Engineer: The target is a VbhA domain-containing antitoxin protein from Clostridioides: MEEYLIKNTTKEQRREFVNGALAIGSIDSREPELDVKKLMDEYVDGNKELEDVRIEIIKLYERKYNVKKEN

The starting binder, an 80-residue minibinder, is: NESDADEDLIVAILLIVALEIIPKFGPGRLAKKKDLFTREAIVEEIEEVMEEYPEEPTAEEIEEIIDEVLDKIIDKIENN

The predicted pose of the binder on its target:
Amino acid sequence: MEEYLIKNTTKEQRREFVNGALAIGSIDSREPELDVKKLMDEYVDGNKELEDVRIEIIKLYERKYNVKKEN
Amino acid sequence: NESDADEDLIVAILLIVALEIIPKFGPGRLAKKKDLFTREAIVEEIEEVMEEYPEEPTAEEIEEIIDEVLDKIIDKIENN
């Protein structure tokens, strides 16, 4: 059973997980992309599991590549 | 613009990897393994794995990159 599932966690735990990941992934003053932050907030709020957040993040990046290739 | 996309991909993979590892081991265990779970260590792993993939990987290839990076980092944490 995955320890990060919403049913196994509290909102405070999910916030801590997200904050830890953001701290590792942050670059000096650079902001994370807004769409990625929204997806991670949905996990914290209990609206979207991490596995779905992963899928959505990959789709966001793939769409960026598709826009470049079509032009 | 292409290099900006590569940096965004590395950051995206880094965030996903961190989000899956932190709950698995817990902040307490990861604090004891700080040398293995740093931005620099994870980015080096990501860059090494990505060398075997195209510069513009498909969604499936990105999933493979993430899984390979996770396997390598988890192995390091569990074996050290």

Where do they meet?

Analyst: The binder's first helix lies along a largely hydrophobic target surface that includes F17, A21, I24, I57 and Y61. Its fourth helix covers target I58 and brings acidic side chains to target R54. All structures and binding effects here come from computation, not measurement.

Engineer: The first candidate is E2Y+L14N, in the first helix. Binder E2 has no stable contact, while L14 rests on target I24 and G25. What is the predicted effect on binding?

Analyst: Neutral, so the starting design remains the incumbent. Y2 finds no partner, and N14 keeps only G25. Binder L15 now reaches G25 too, which may offset the loss.

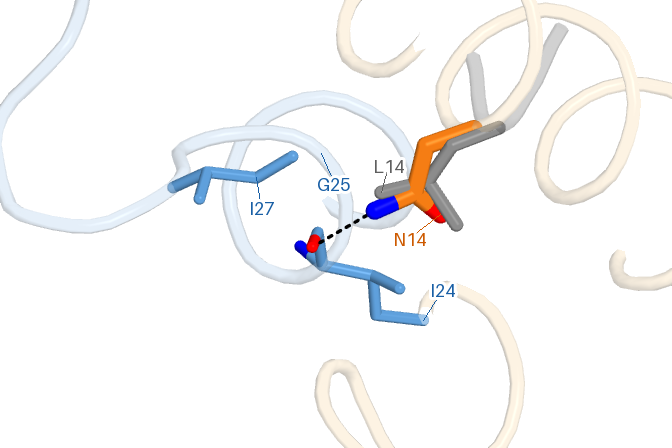
Binder mutation L14N beside target I24, G25 and I27, with the old side chain gray, the new one orange and target residues blue. In every panel, a dashed line is a polar contact in that particular model; the description keeps to bonds found in a majority of the models.

Engineer: Binder R39, in the third helix, hydrogen-bonds to the backbone of target G25. How does R39Y change affinity?

Analyst: It probably leaves it unchanged, and the incumbent stays. The tyrosine lies against target I24, G25 and I27, so ring packing may compensate for the lost hydrogen bond.

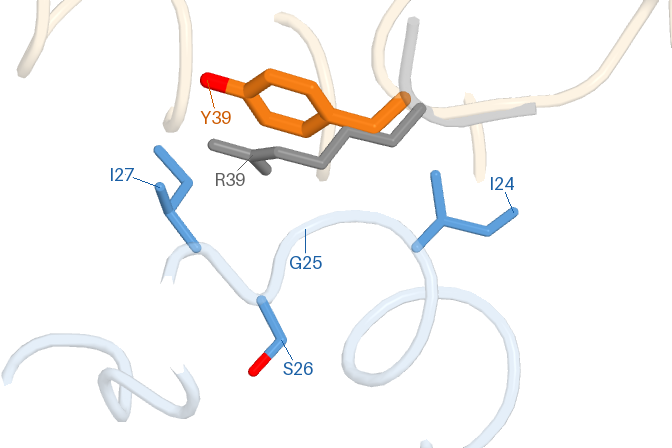
R39Y with target residues I24 through I27.

Engineer: Binder A12, in the first helix, only grazes target I57. Sort A12I into stronger binder, weaker binder or no change.

Analyst: Stronger binder, as predicted, and it becomes the incumbent. I12 packs against both I57 and Y61 of the target, and binder D4 and D8 gain hydrogen bonds to target Y65. The branched side chain likely fills hydrophobic space that alanine leaves empty.

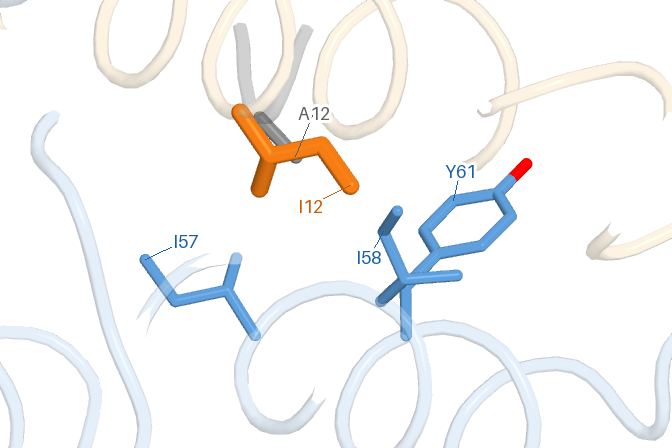
A12I with target I57, I58 and Y61.

Engineer: One helical turn along, binder I16 sits against target R54 and I57. Is I16Q expected to keep, gain or lose binding?

Analyst: Likely to lose it, so it is dropped. Q16 still touches R54 but no longer I57. A polar amide is presumably a poor substitute for isoleucine on this hydrophobic patch.

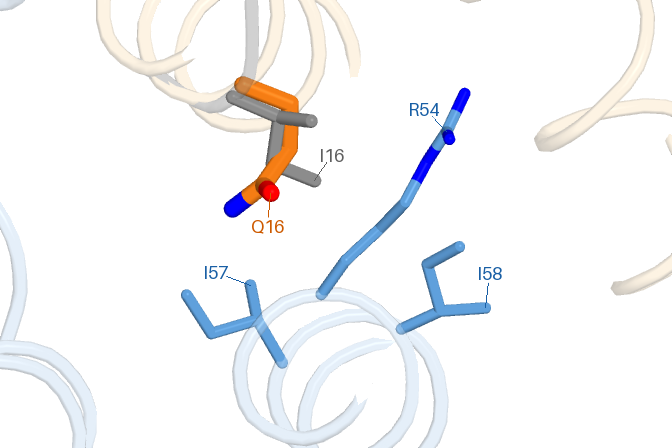
I16Q with target R54, I57 and I58.

Engineer: Binder L9, in the same helix, leans on target Y61. What is the predicted effect of L9Q?

Analyst: Negative, and L9 stays. Glutamine makes no lasting contact, and binder D4 and A5 lose their hold on target Y61 and Y65. The leucine's packing on the aromatic ring seems to steady this whole end of the helix.

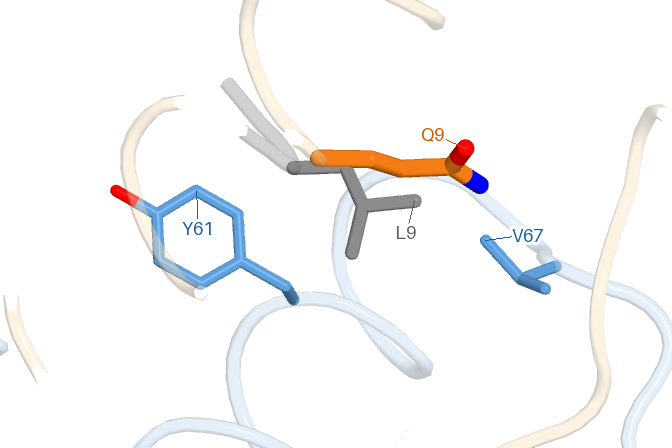
L9Q with target Y61 and V67.

Engineer: Binder E56 lies in a loop and has no consistent target contact in the incumbent. What does E56K do to affinity?

Analyst: Probably nothing, so the incumbent stands. The lysine also finds no partner, which may be why reversing the charge matters so little.

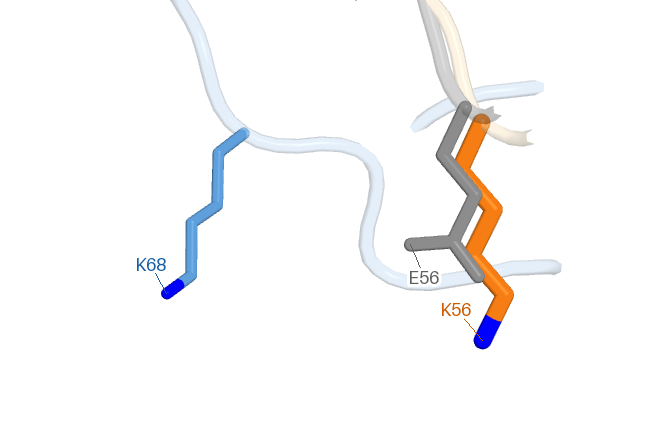
E56K with target K68.

Engineer: Binder P23, late in the first helix, nestles against target Y4 and F17. Which bin for P23Y: stronger, weaker or no change?

Analyst: A weaker binder in the prediction, and it is set aside. Y23 keeps target Y4 and reaches L50 but loses F17. The ring may be too large for the space proline occupies, forcing it to point elsewhere.

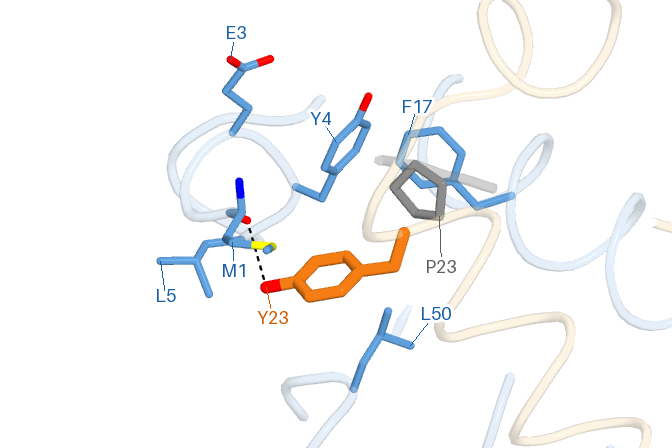
P23Y with target residues including Y4, F17 and L50.

Engineer: Binder I12 bridges target I57 and Y61. Should I12P keep, gain or lose binding?

Analyst: It is predicted to lose binding, so isoleucine stays. Proline touches Y61 but not I57. It offers less hydrophobic surface and lacks the backbone NH that a helix uses for hydrogen bonding, and either could contribute.

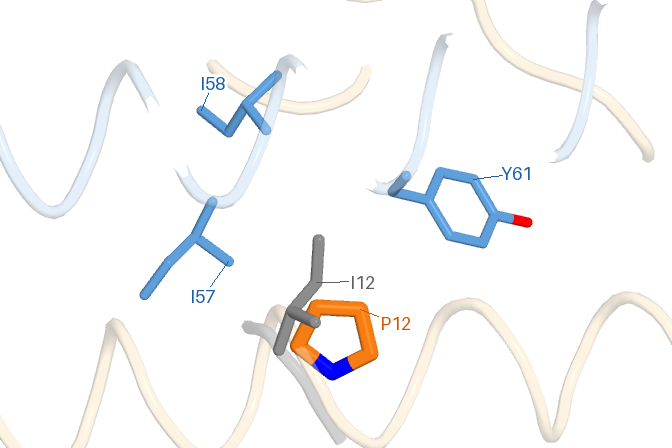
I12P with target I57, I58 and Y61.

Engineer: In the incumbent, binder R39 hydrogen-bonds to the target backbone at A23, I24 and S26 and rests on I27. A verdict on R39Y in this background?

Analyst: Neutral, by prediction, and R39 is retained. Tyrosine keeps only the I27 contact. The contacts don't explain why losing those hydrogen bonds costs so little.

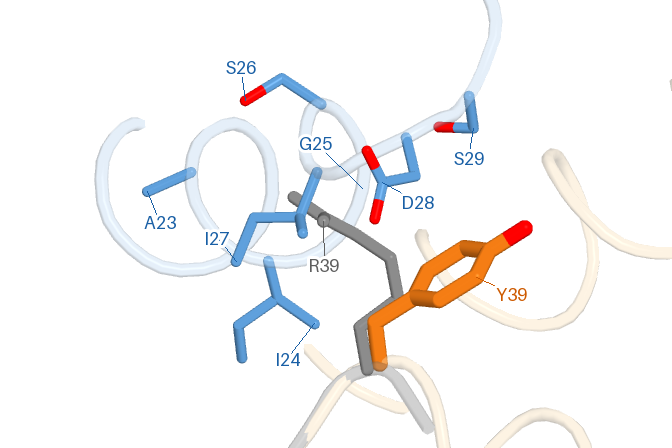
R39Y with target residues A23 through S29.

Engineer: Binder K24, at the end of the first helix, just brushes target E3. How does K24H affect affinity?

Analyst: It probably leaves it unchanged, so the incumbent holds. Histidine settles against target M1, apparently trading one marginal contact for another.

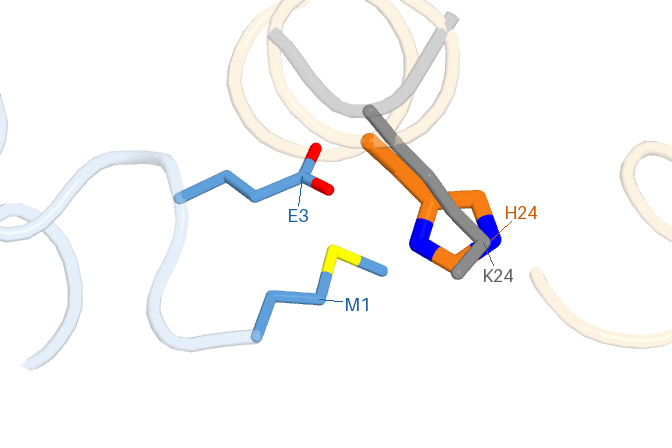
K24H with target M1 and E3.

Engineer: Next is A5E+P23Q, at opposite ends of the first helix. Binder A5 has a backbone hydrogen bond with target Y61 and packs against Y65, while P23 contacts target Y4 and F17. Stronger, weaker or no change?

Analyst: Predicted weaker, and neither mutation is kept. E5 touches both tyrosines but loses the hydrogen bond. Q23 exchanges target F17 for L50, as tyrosine did. That repeat suggests a size limit at position 23, though either mutation could be responsible here.

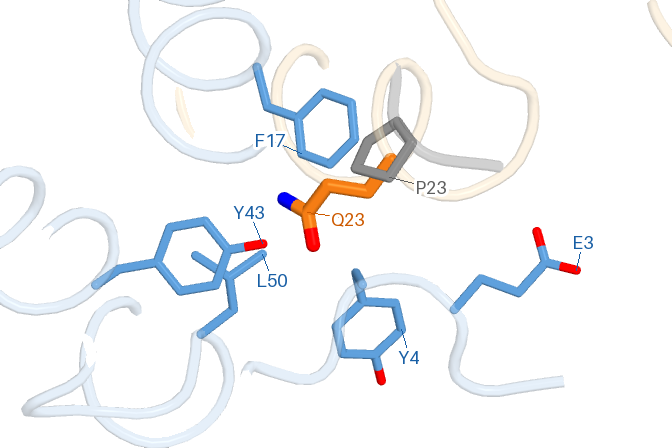
P23Q with target residues including Y4, F17 and L50.

Engineer: Binder A18, in the first helix, faces target A21 and I24. Binder I66, in the fourth, contacts target R54 and I58. Does A18E+I66L keep, gain or lose binding?

Analyst: It likely loses binding and is discarded. E18 keeps the same neighbours but puts a charge against nonpolar side chains, and L66 no longer reaches I58. Both are plausible costs, and this candidate can't separate them.

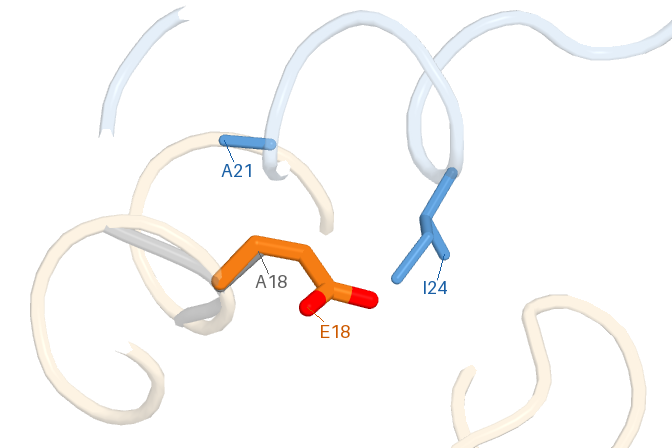
A18E with target A21 and I24.

Engineer: Binder E7, early in the first helix, forms a salt bridge with target R30, and L14 covers target I24 and G25. The effect of E7Q+L14N?

Analyst: Neutral is the prediction, leaving the incumbent in place. Q7 stays against R30 without the charge pairing, and N14 touches I24 and hydrogen-bonds to its backbone. Both candidates containing L14N hold level, suggesting that this position tolerates a polar side chain.

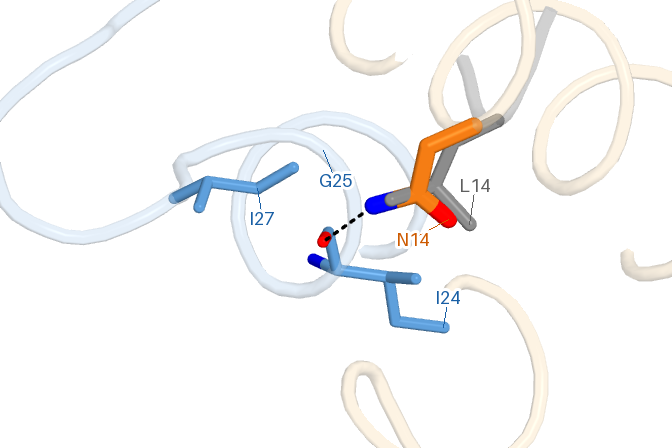
L14N with target I24, G25 and I27.

Engineer: Binder V11, in the first helix, touches target I27, and P23 sits on target Y4 and F17. How does V11R+P23A change affinity?

Analyst: It probably raises it, and this candidate becomes the incumbent, with I12 carried along. R11 hydrogen-bonds to the backbone of target I27 and packs along I27 and R30, despite sharing R30's charge. Binder E7 loses its salt bridge to R30. Binder A23 keeps both Y4 and F17, and binder L19 now reaches F17 too. Arginine's reach may help, as may alanine's small size and good fit to a helix, but neither is tested alone.

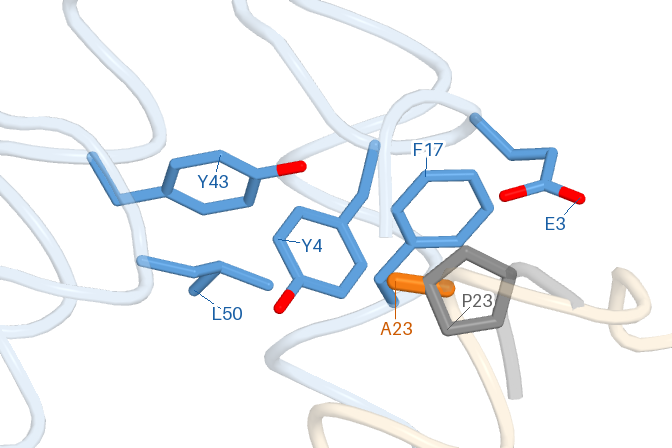
P23A with target residues including Y4, F17 and Y43.

Engineer: Binder E2, near the N-terminus, makes only glancing contact with target K69. Where does E2D sort: stronger, weaker or no change?

Analyst: No change is predicted, so E2 stays. The shorter aspartate has no regular partner, and there was probably little to lose.

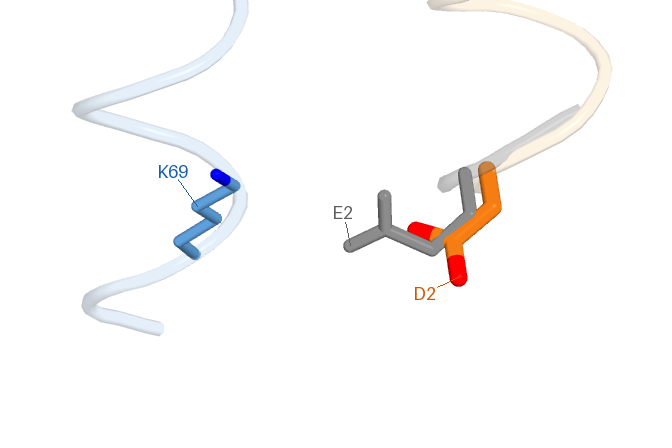
E2D with target K69.

Engineer: Binder E63, in the fourth helix, forms a salt bridge with target R54 and lies against I58. Is E63S expected to keep, gain or lose binding?

Analyst: Likely to keep it, without displacing the incumbent. Serine gives up the salt bridge and the I58 contact but hydrogen-bonds to R54. Binder E20 and D67 also pair with that arginine, perhaps making a third acid dispensable.

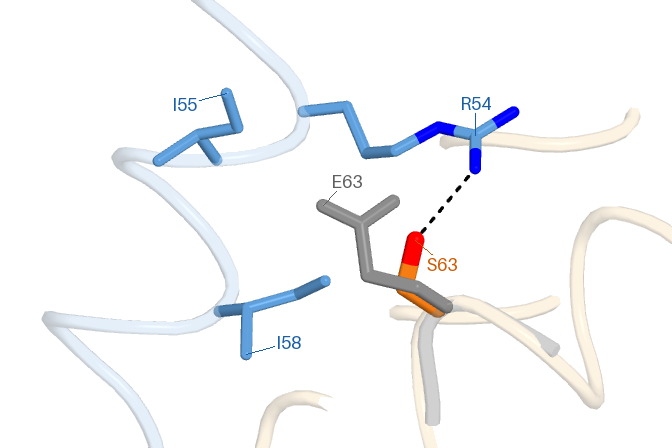
E63S with target R54, I55 and I58.

Engineer: Binder A5 has its backbone hydrogen bond with target Y61 and its contact with Y65. Binder P27, in the second helix, rests on target F17. Your prediction for A5I+P27Y?

Analyst: Negative, so both are left behind. I5 keeps Y65 but loses the hydrogen bond. Y27 leaves F17 to pack against target E16 and G20 and hydrogen-bond to their backbones, while binder L19 loses target M40. The added bulk may shift the helix, though the blame can't be assigned to one mutation.

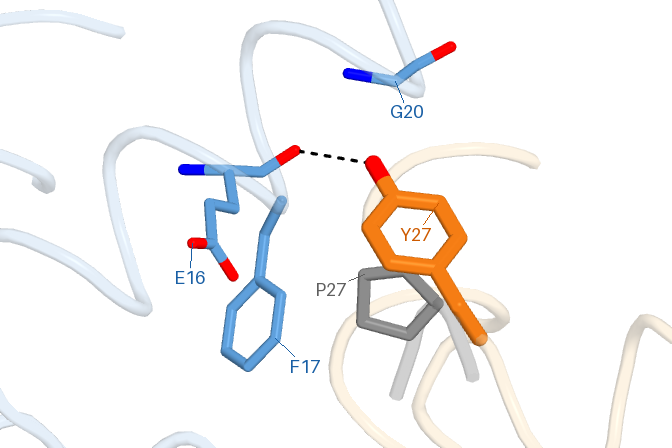
P27Y with target E16, F17 and G20.

Engineer: In this incumbent, binder E56 makes a salt bridge from its loop to target K69, and E63 contacts target R54 and I58. What does E56N+E63S do to affinity?

Analyst: It probably leaves it unchanged, and the incumbent remains. N56 loses touch with the target, and S63 again hydrogen-bonds to R54. Neither salt bridge appears essential, perhaps because exposed charges are already well satisfied by water.

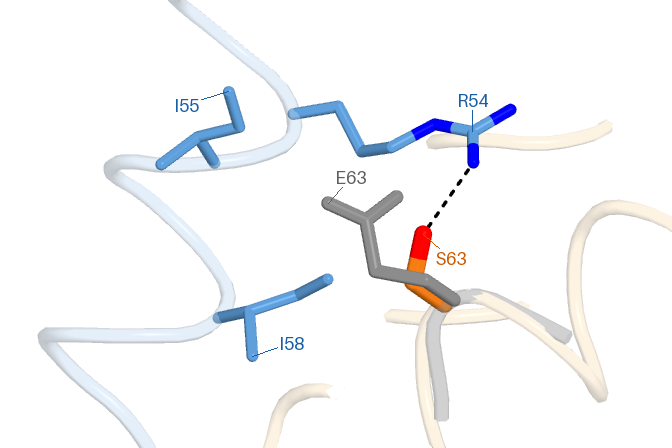
E63S with target R54, I55 and I58.

Engineer: Which design comes out best overall?

Analyst: The one carrying V11R+A12I+P23A. It is predicted to bind far better than the starting design, with a confidently modelled interface. Its sequence is: NESDADEDLIRIILLIVALEIIAKFGPGRLAKKKDLFTREAIVEEIEEVMEEYPEEPTAEEIEEIIDEVLDKIIDKIENN

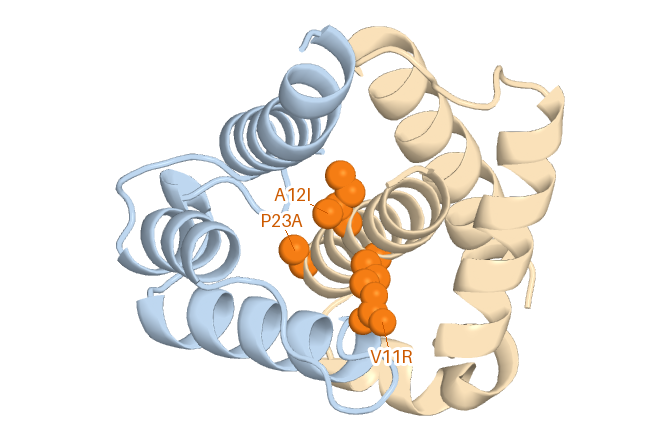
The final complex, with the target pale blue, the binder pale orange and the side chains that differ from the start as orange spheres.

Engineer: What does this target want from a binder?

Analyst: Above all, the predictions favor a hydrophobic face on the binder's first helix. Binder L9, I12 and I16 cover target Y61 and I57, and these positions have the clearest support from single mutations. L15, L19 and I22 extend that face around target A21, though they go untested.

Near target Y4 and F17, the predictions favor a small residue at binder position 23. Alanine there, together with an arginine at 11 that reaches the target's I27 backbone, is favored as a pair. In the fourth helix, binder I62 and I66 pack against the target, and acidic residues surround target R54, although serine can stand in at 63. Binder positions 2, 14, 24, 39 and 56 tolerate the replacements tried.

The predictions argue against glutamine at binder 9 or 16, proline at 12 and a bulky ring at 23. Larger side chains at 5, 18 and 27, and leucine at 66, also warrant caution, though that evidence comes only from paired mutations.